User: The target is the SIS domain-containing protein from Clostridioides difficile.

Target sequence: MFKLEEQKLKDLGAIITTNEIKQQPELWLETYEIYKSNKEKLSRFIDTISNNHGQFRVIFTGAGTSAYIGNSILPYLKNKNDIRKYIFEAIPTTDIVSNPYDYLKKDIPTLLISFARSGNSPESLAALNLGNKIVDNFYHLAITCNPEGELAKMTKNDENNYLLLMPSKSNDEALP

Starting binder sequence: DDDFSDEEEKELIERIIKLLKYLKKDEGVSNDELEELAAFIIIVAAIFGYKDDEEYDDDMKDILQAAINFIKNN

The predicted pose of the binder on its target:
């Protein structure tokens, strides 16, 4: 893969000084290690869905600020992937819960990807339950900071589910 | 090929920065939460965007560092 040119990184404000490197937050290092340790397993999980069904929906969802995540990455993912295979969508949990049959289709294989910091939002839990109830071939990937959250507990790793635990800075501040 | 990859990564970084700027200024989201959201965005982008590329580690690291530098400097 081509590395970004140093000048392009400087133009985007991406190059940091030696002092800034020494002060880099632990969060990105932990994220990098989580990516490395999960890359192969998660790719196999996603590839298995594609092997079972060919084309399937990939729905990014979340409550509150987590609902913005999917829309920020959709154009990039559509450019990097075969859109005849992956139908990328971003639908907030409130829309799914309010109008479940408008957004969830029984006969269309669906991977729901839930972004959740705490994993305790009632809307996130309800959206997951609705997916399991409505869609015949339903799969779930939970991306959450909280292994003790209800979303994490509901997402036991098996052939249909994957739990990806992310680091959190908010827990270091003892927030509720 | 390489030019297209650079352009797509630049556009991703710009979209991330626009979102973080909006959340910080218009929604009052803390820097700690912004860093967590940036990590969520970037790990998913890496998983789906670079799954067949053995250089995922360097590109993912660079994109995440750019987002964190933006948060700290703005």
């Amino acid at each position: 893969m081509f590395k970004l040119e140093e000048q392009k990184l400087k133009d985007l404000g991406a190059i940091i000084t030696t002092n800034e490197i020494k002060q880099q937050p632990e969060l990105w290092l932990e994220t990098y290690e989580i990516y490395k340790s999960n890359k192969e397993k998660l790719s196999r999980f996603i590839d298995t869905i594609s092997n079972n069904h060919g084309q399937f929906r990939v729905i990014f969802t979340g409550a509150g600020t987590s609902a913005y995540i999917g829309n920020s990455i959709l154009p990039y993912l559509k450019n990097k992937n075969d859109i005849r295979k992956y139908i990328f969508e971003a639908i907030p949990t409130t829309d799914i819960v309010s109008n479940p049959y408008d957004y969830l289709k029984k006969d269309i294989p669906t991977l729901l990807i839930s972004f959740a910091r705490s994993g305790n939002s009632p809307e996130s839990l309800a959206a997951l339950n609705l997916g399991n109830k409505i869609v015949d071939n339903f799969y779930h990937l939970a991306i959450t900071c909280n292994p003790e959250g209800e979303l994490a507990k509901m997402t036991k790793n098996d052939e249909n589910n994957y739990l990806l635990l992310m680091p959190s800075k908010s827990n270091d501040e003892a927030l509720p | 090929d390489d030019d297209f990859s650079d352009e797509e990564e630049k556009e991703l970084i710009e979209r991330i920065i626009k979102l973080l700027k909006y959340l910080k200024k218009d929604e009052g989201v803390s820097n700690d939460e912004l860093e967590e959201l940036a990590a969520f965005i970037i790990i998913v982008a890496a998983i789906f965007g670079y799954k067949d590329d053995e250089e995922y580690d360097d590109d993912m690291k660079d994109i995440l560092q750019a987002a964190i530098n933006f948060i700290k400097n703005n």

All structures and binding outcomes here are computed, not measured.

In the binder, Leu23 touches target Tyr68, Glu35 salt-bridges target Lys169, and Ala39 meets target Thr31. Does changing Leu23 to Ile, Glu35 to Lys and Ala39 to Val damage the interface?

Expert: Yes, predicted binding suffers greatly, so the starting binder remains the current lead. No reliable placement emerges. Binder Lys35 may repel target Lys169, and branched Val39 may crowd target Thr31, but their effects cannot be separated.

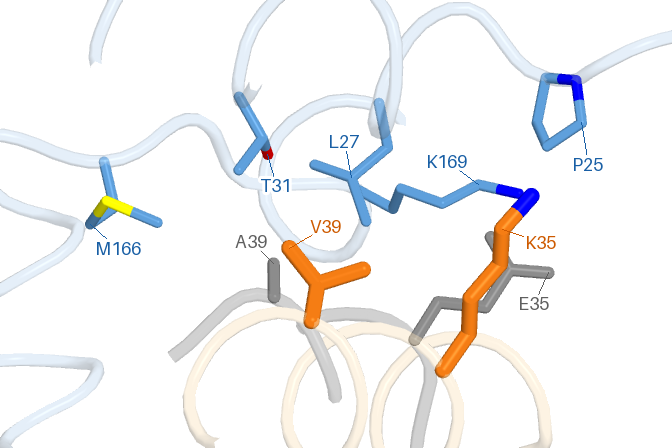
Glu35 to Lys and Ala39 to Val, overlaid on the earlier pose near target Thr31 and Lys169, with old side chains gray, new ones orange and target residues blue. In every panel, a dashed line is a polar contact in that particular model; the text follows the consensus of the predictions, so the two can differ.

User: Binder Glu8 contacts target Tyr76 and Lys80, Glu36 bonds with target Arg117 and the Ser168 loop, and Ala45 touches target Tyr76. Would Glu8 to Asp, Glu36 to Val and Ala45 to His make the binder better?

Expert: Probably not; it looks about unchanged, and the lead stays. Asp8 keeps the salt bridge to target Lys80, Val36 rests against target Arg117 and Cys145, and His45 hydrogen-bonds to target Tyr76. The new contacts may offset Glu36's lost polar bonds.

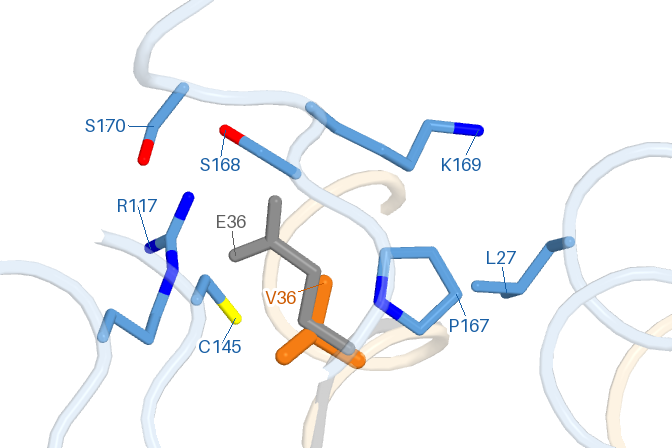
Glu36 to Val beside target Arg117, Cys145 and Ser168.

User: Binder Leu19 touches target Tyr68, Ala46 touches target Tyr35, and Glu55 has no steady partner. After Leu19 to Glu, Ala46 to Glu and Glu55 to Met, does it bind more or less avidly?

Expert: Less avidly, the predictions suggest. Glu19 meets target Ser72 instead, while Glu46 stays against target Tyr35. Putting charges where nonpolar side chains meet aromatic rings plausibly costs hydration with little return.

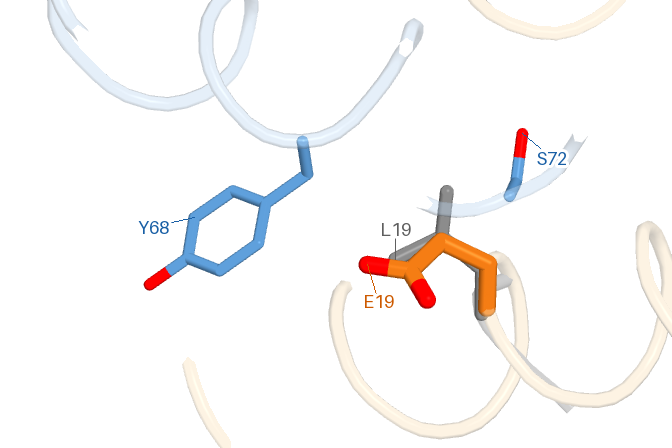
Leu19 to Glu near target Tyr68 and Ser72.

User: Binder Arg15 hydrogen-bonds to target Ser72's backbone, Phe48 fills a target pocket including Val58, Phe60 and Phe88, and Asn69 touches target Ile16. How do Arg15 to Thr, Phe48 to Met and Asn69 to Tyr alter the interaction?

Expert: The predicted interaction is diminished. Thr15 touches target Ser72 without the hydrogen bond, and Tyr69 meets target Leu12. Met48 stays in the pocket but misses target Val58, Leu77 and Tyr86, suggesting that a flexible chain fills it less well than a ring.

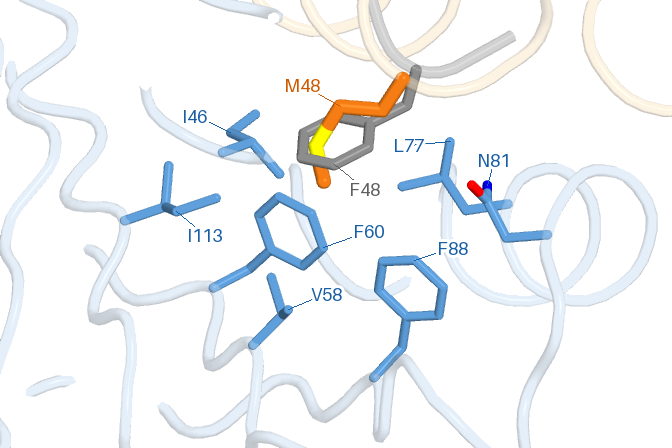
Phe48 to Met among target Ile46, Phe60, Phe88 and Ile113.

User: Binder Glu27 grazes target Tyr68, Phe40 sits among target Ile69, Phe115, Met166 and their neighbours, and Ala45 touches target Tyr76. How does a design with Glu27 to Arg, Phe40 to Leu and Ala45 to Ile fare against the current lead?

Expert: It is predicted to fare worse. Arg27 hydrogen-bonds to target Tyr68 and Ile45 adds target Ile73, but Leu40 falls short of target Ala116, Arg117 and Cys145. Underfilling this second pocket may outweigh those gains.

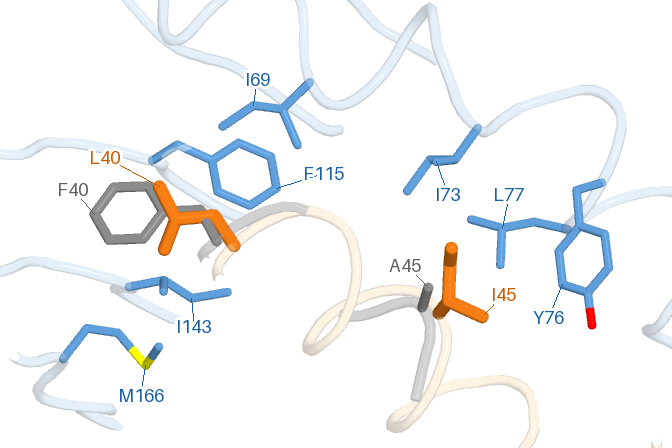
Phe40 to Leu and Ala45 to Ile near target Ile69, Ile73, Tyr76 and Phe115.

User: Binder Leu12 touches target Tyr76, Asp32 salt-bridges target Lys169, and Ala39 meets target Thr31. Do Leu12 to Phe, Asp32 to Tyr and Ala39 to Val damage the interface?

Expert: Yes, modelled binding suffers badly. Phe12 adds target Ile73, Tyr32 trades the salt bridge for a bond to target Lys169's backbone, and Val39 still meets target Thr31. The lost charge pair could matter, as could valine's poor fit in a helix. Both Val39 designs fall sharply, though neither isolates it.

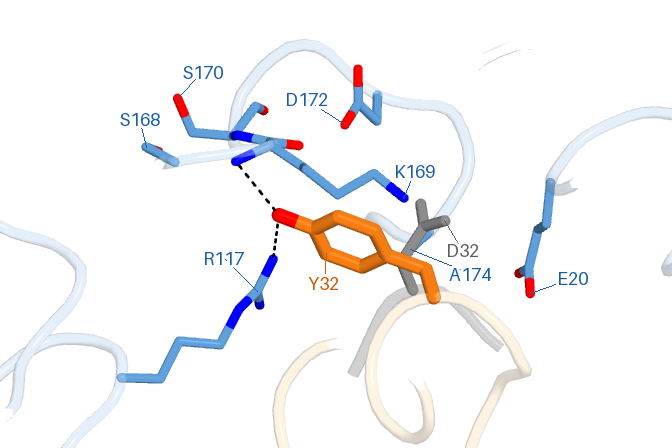
Asp32 to Tyr beside target Arg117 and Lys169.

User: Binder Ile41 touches target Ile69 and Ile73, Phe48 fills its pocket, and Gln65 meets target Ile16. Would Ile41 to Val, Phe48 to Val and Gln65 to Glu make the binder better?

Expert: Probably not; it looks far worse. Val41 keeps both partners, and Glu65 moves to target Leu12. Val48 reaches only target Leu77 and Phe88 and loses a backbone hydrogen bond to target Asn81, so a largely vacant pocket is a likely cause.

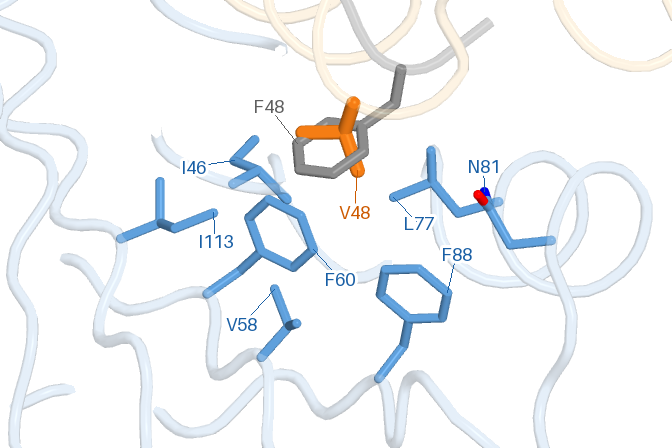
Phe48 to Val near target Phe60, Leu77, Asn81 and Phe88.

User: Binder Glu9 has no steady partner, Ala45 touches target Tyr76, and Leu64 lies against target Trp28 and Thr31. After Glu9 to Tyr, Ala45 to Gly and Leu64 to Lys, is binding more or less avid?

Expert: Less avid, by prediction, and the binder shifts. Tyr9 finds no lasting contact, Gly45 only brushes the target, and Lys64 leaves its old partners and salt-bridges target Glu33. That bridge probably cannot repay the lost nonpolar packing, and glycine may loosen the helix.

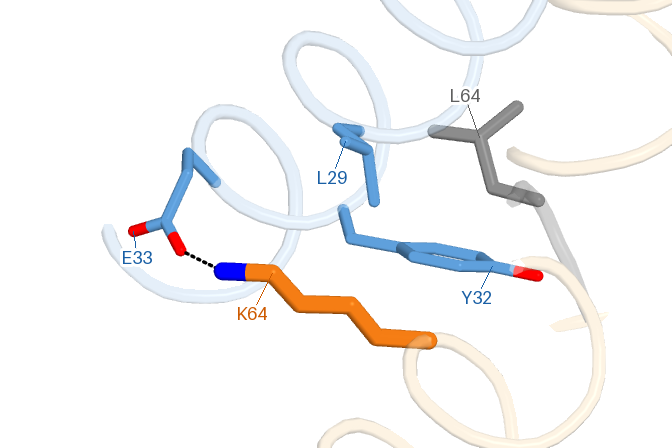
Leu64 to Lys near target Leu29, Tyr32 and Glu33, with the old binder overlaid on the new pose.

User: Binder Leu12 touches target Tyr76, Ile47 touches target Leu42, and Tyr56 grazes target Tyr35. State how Leu12 to Ile, Ile47 to Arg and Tyr56 to Leu alter the interaction.

Expert: The computed interaction is greatly diminished, with no dependable arrangement to inspect. One possibility is that binder Arg47 brings a long, charged side chain into a hydrophobic site.

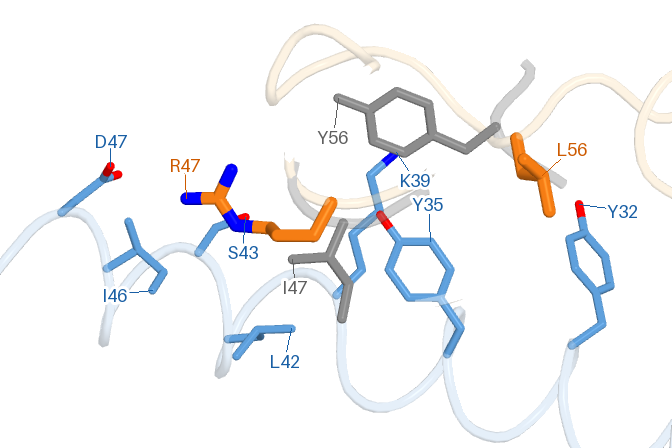
Ile47 to Arg and Tyr56 to Leu near target Tyr35 and Leu42.

User: Binder Asp2 has no steady partner, Tyr50 grazes target Tyr35, and Gln65 meets target Ile16. How does a design with Asp2 to Ser, Tyr50 to Phe and Gln65 to Arg fare?

Expert: About equally in the predictions, so the current lead stands. Ser2 stays free, Phe50 meets target Tyr76, and Arg65 meets target Trp28. These positions lie outside the main pockets, which may explain their tolerance.

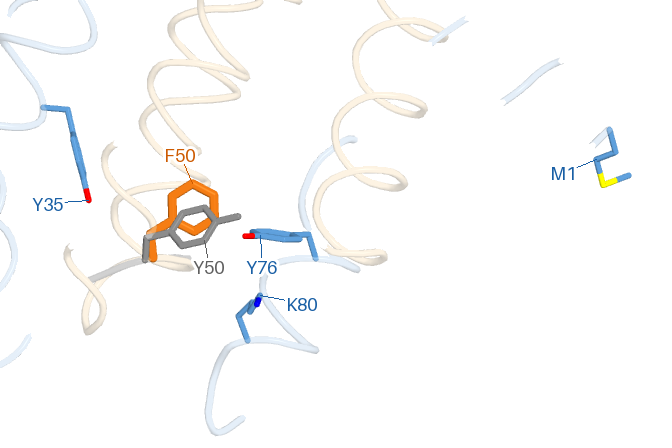
Tyr50 to Phe near target Tyr35 and Tyr76.

User: Binder Glu35 salt-bridges target Lys169, and Tyr56 skims target Tyr35. Do Glu35 to Pro and Tyr56 to Gly damage the interface?

Expert: Yes, binding is expected to suffer. The binder shifts, with Pro35 against target Gln24 and Gly56 hardly reaching target Tyr32. The salt bridge is gone, and both proline and glycine tend to destabilize helices, which may add to the cost.

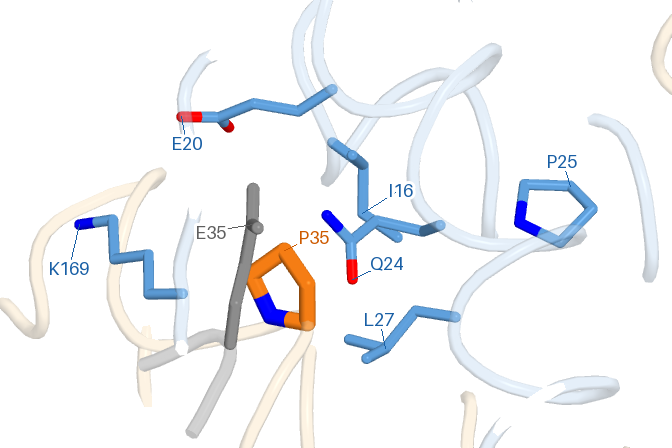
Glu35 to Pro near target Gln24 and Lys169.

User: Binder Glu8 touches target Tyr76 and salt-bridges target Lys80, while Phe48 occupies its pocket. Would Glu8 to Leu and Phe48 to Met make the binder better?

Expert: Probably not; it looks worse. Leu8 keeps target Tyr76 but cannot form the bridge, and Met48 retains only target Leu77. Both Met48 designs lose pocket contacts, suggesting that hydrophobicity alone is not enough there.

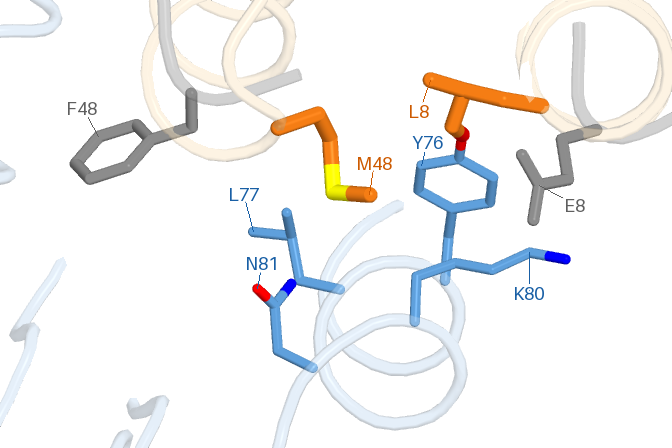
Phe48 to Met and Glu8 to Leu near target Tyr76, Leu77 and Lys80, with the old binder overlaid on the new pose.

User: Binder Tyr22 touches target Tyr68, Phe48 sits in its pocket, and Asp62 has no steady partner. After Tyr22 to Leu, Phe48 to Asp and Asp62 to Tyr, does it bind more or less avidly?

Expert: Far less avidly, the predictions indicate, and its position on the target is uncertain. Burying binder Asp48's charge among nonpolar residues would be costly, making it the main suspect.

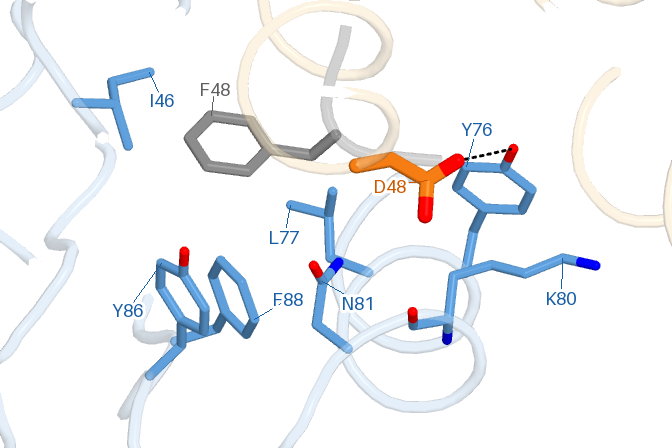
Phe48 to Asp near target Ile46, Leu77, Tyr86 and Phe88.

User: Binder Asp57 touches target Tyr32 and Lys36, and Ile68 touches target Pro25 and Trp28. How do Asp57 to Leu and Ile68 to Phe alter the interaction?

Expert: The predicted interaction is enhanced, and this design becomes the current lead, carrying both substitutions forward. Leu57 lies against target Tyr35 and Lys36, and Phe68 against target Leu27 and Trp28. Binder Ala46 also gains a backbone hydrogen bond to target Tyr35. More nonpolar surface on the third helix probably suits this aromatic face, though neither substitution can be credited alone.

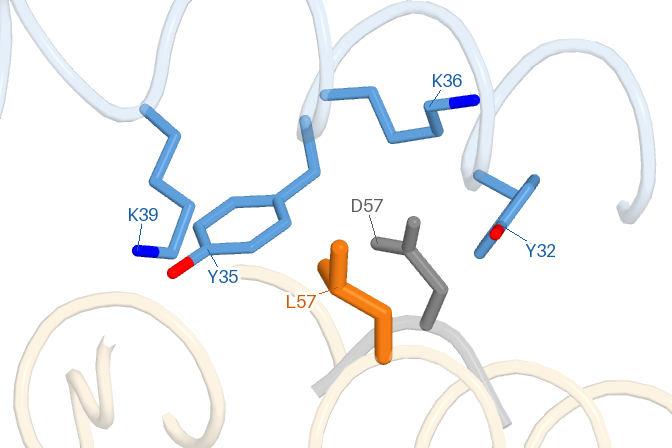
Asp57 to Leu beside target Tyr32, Tyr35 and Lys36.

User: In this lead, Phe48 still fills its pocket, and Lys72 salt-bridges target Glu26. How does a design with Phe48 to Gln and Lys72 to Arg compare?

Expert: It is predicted to fare far worse, and it docks differently. Gln48 ends up by target Leu27 and Ser168, bonding to the nearby backbone, while Arg72 has no stable partner. A polar amide probably cannot anchor the binder in the hydrophobic pocket.

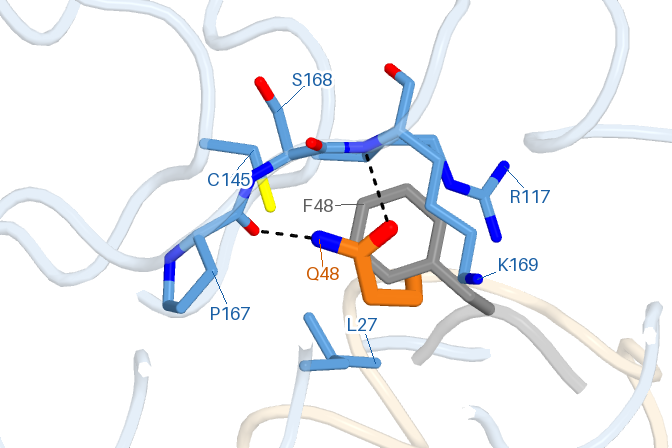
Phe48 to Gln near target Leu27, Pro167, Ser168 and Lys169, with the old binder overlaid on the new pose.

User: Binder Val44 touches target Phe60, Ile73 and Phe115, and Gly49 grazes target Lys80. Do Val44 to Trp and Gly49 to Asp damage the interface?

Expert: Yes, predicted binding suffers severely, and no trustworthy complex forms. Tryptophan may be too bulky for valine's slot, although binder Asp49 could also interfere.

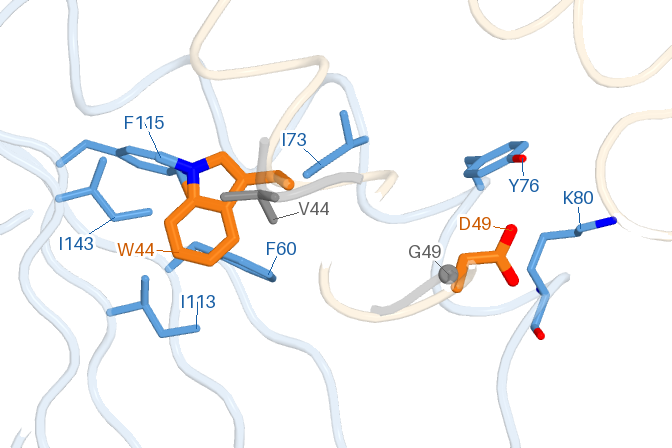
Val44 to Trp and Gly49 to Asp near target Phe60, Ile73, Lys80 and Phe115.

User: Binder Ala39, Ala46 and Gln65 touch target Thr31, Tyr35 and Trp28, respectively. Would Ala39 to Ser, Ala46 to Met and Gln65 to Lys make the binder better?

Expert: Probably, yes, and all three join the current lead. Ser39 adds a hydrogen bond to target Thr31, while Met46 and Lys65 keep the same partners. Elsewhere, binder Lys51 and Tyr56 gain hydrogen bonds to target Asn81 and Tyr76. A small hydroxyl plausibly suits the threonine, and methionine the aromatic ring, but their shares are unknown.

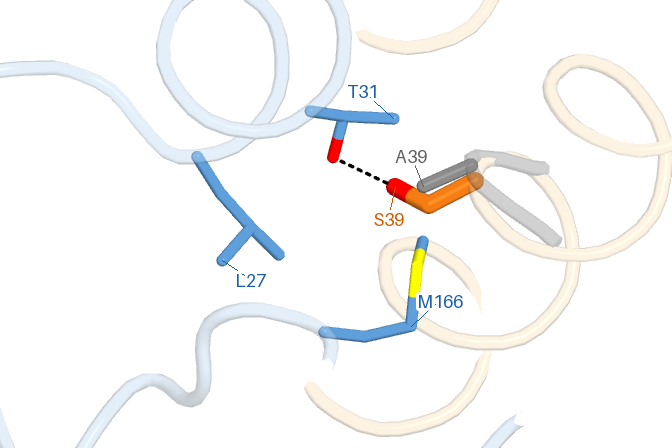
Ala39 to Ser near target Leu27, Thr31 and Met166.

User: Now binder Glu8 contacts target Tyr76 and Lys80, Val44 touches target Phe60 and Phe115, and Lys65 meets target Trp28. After Glu8 to Asn, Val44 to Gln and Lys65 to Arg, is binding more or less avid?

Expert: Much less avid, as modelled, and in a different pose. Asn8 only skims target Ile21, Arg65 has no lasting contact, and Gln44 moves to target Leu27, Met166 and Pro167. Its polar side chain probably suits the site between the phenylalanines poorly.

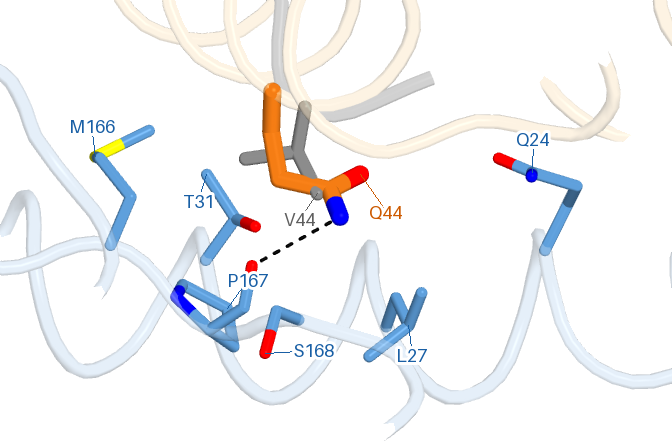
Val44 to Gln near target Leu27, Met166 and Pro167, with the old binder overlaid on the new pose.

User: Which design is best overall?

Expert: The one carrying Ala39 to Ser, Ala46 to Met, Asp57 to Leu, Gln65 to Lys and Ile68 to Phe. It is predicted to be far better than the start, with a confidently modelled interface.

Final sequence: DDDFSDEEEKELIERIIKLLKYLKKDEGVSNDELEELASFIIIVAMIFGYKDDEEYLDDMKDILKAAFNFIKNN

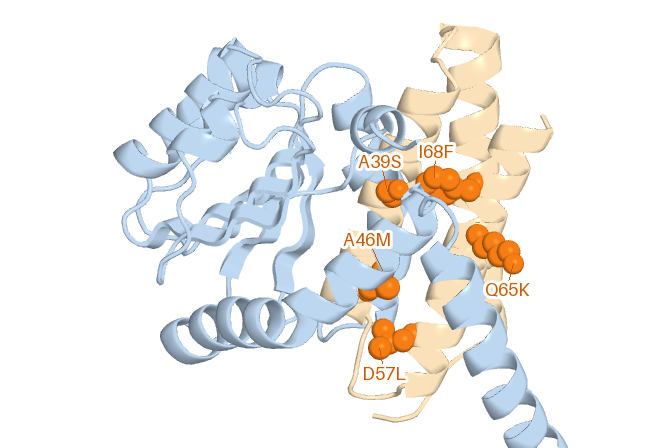
The whole final complex, with the target pale blue, the binder pale orange and side chains that differ from the start as orange spheres.

User: What does this target want from a binder?

Expert: The predictions favor a hydrophobic face on the binder's second helix: Phe40 and Phe48 filling the two pockets, compact Val44 between them, and Ile43 and Ile47 alongside. Acidic residues at binder positions 32, 33 and 35 complement target Arg117 and Lys169. Around that core, they favor small, polar Ser39 by target Thr31, nonpolar Met46 and Leu57 against target Tyr35, and Leu64 and Phe68 against target Trp28.

Because the substitutions come in groups, these preferences are inferences. The predictions disfavor shrinking either pocket phenylalanine, putting polar or charged residues at binder positions 44, 47 or 48, and adding bulk at 44. Valine at 39, lost salt bridges to target Lys169, and new prolines or glycines within the helices also look best avoided.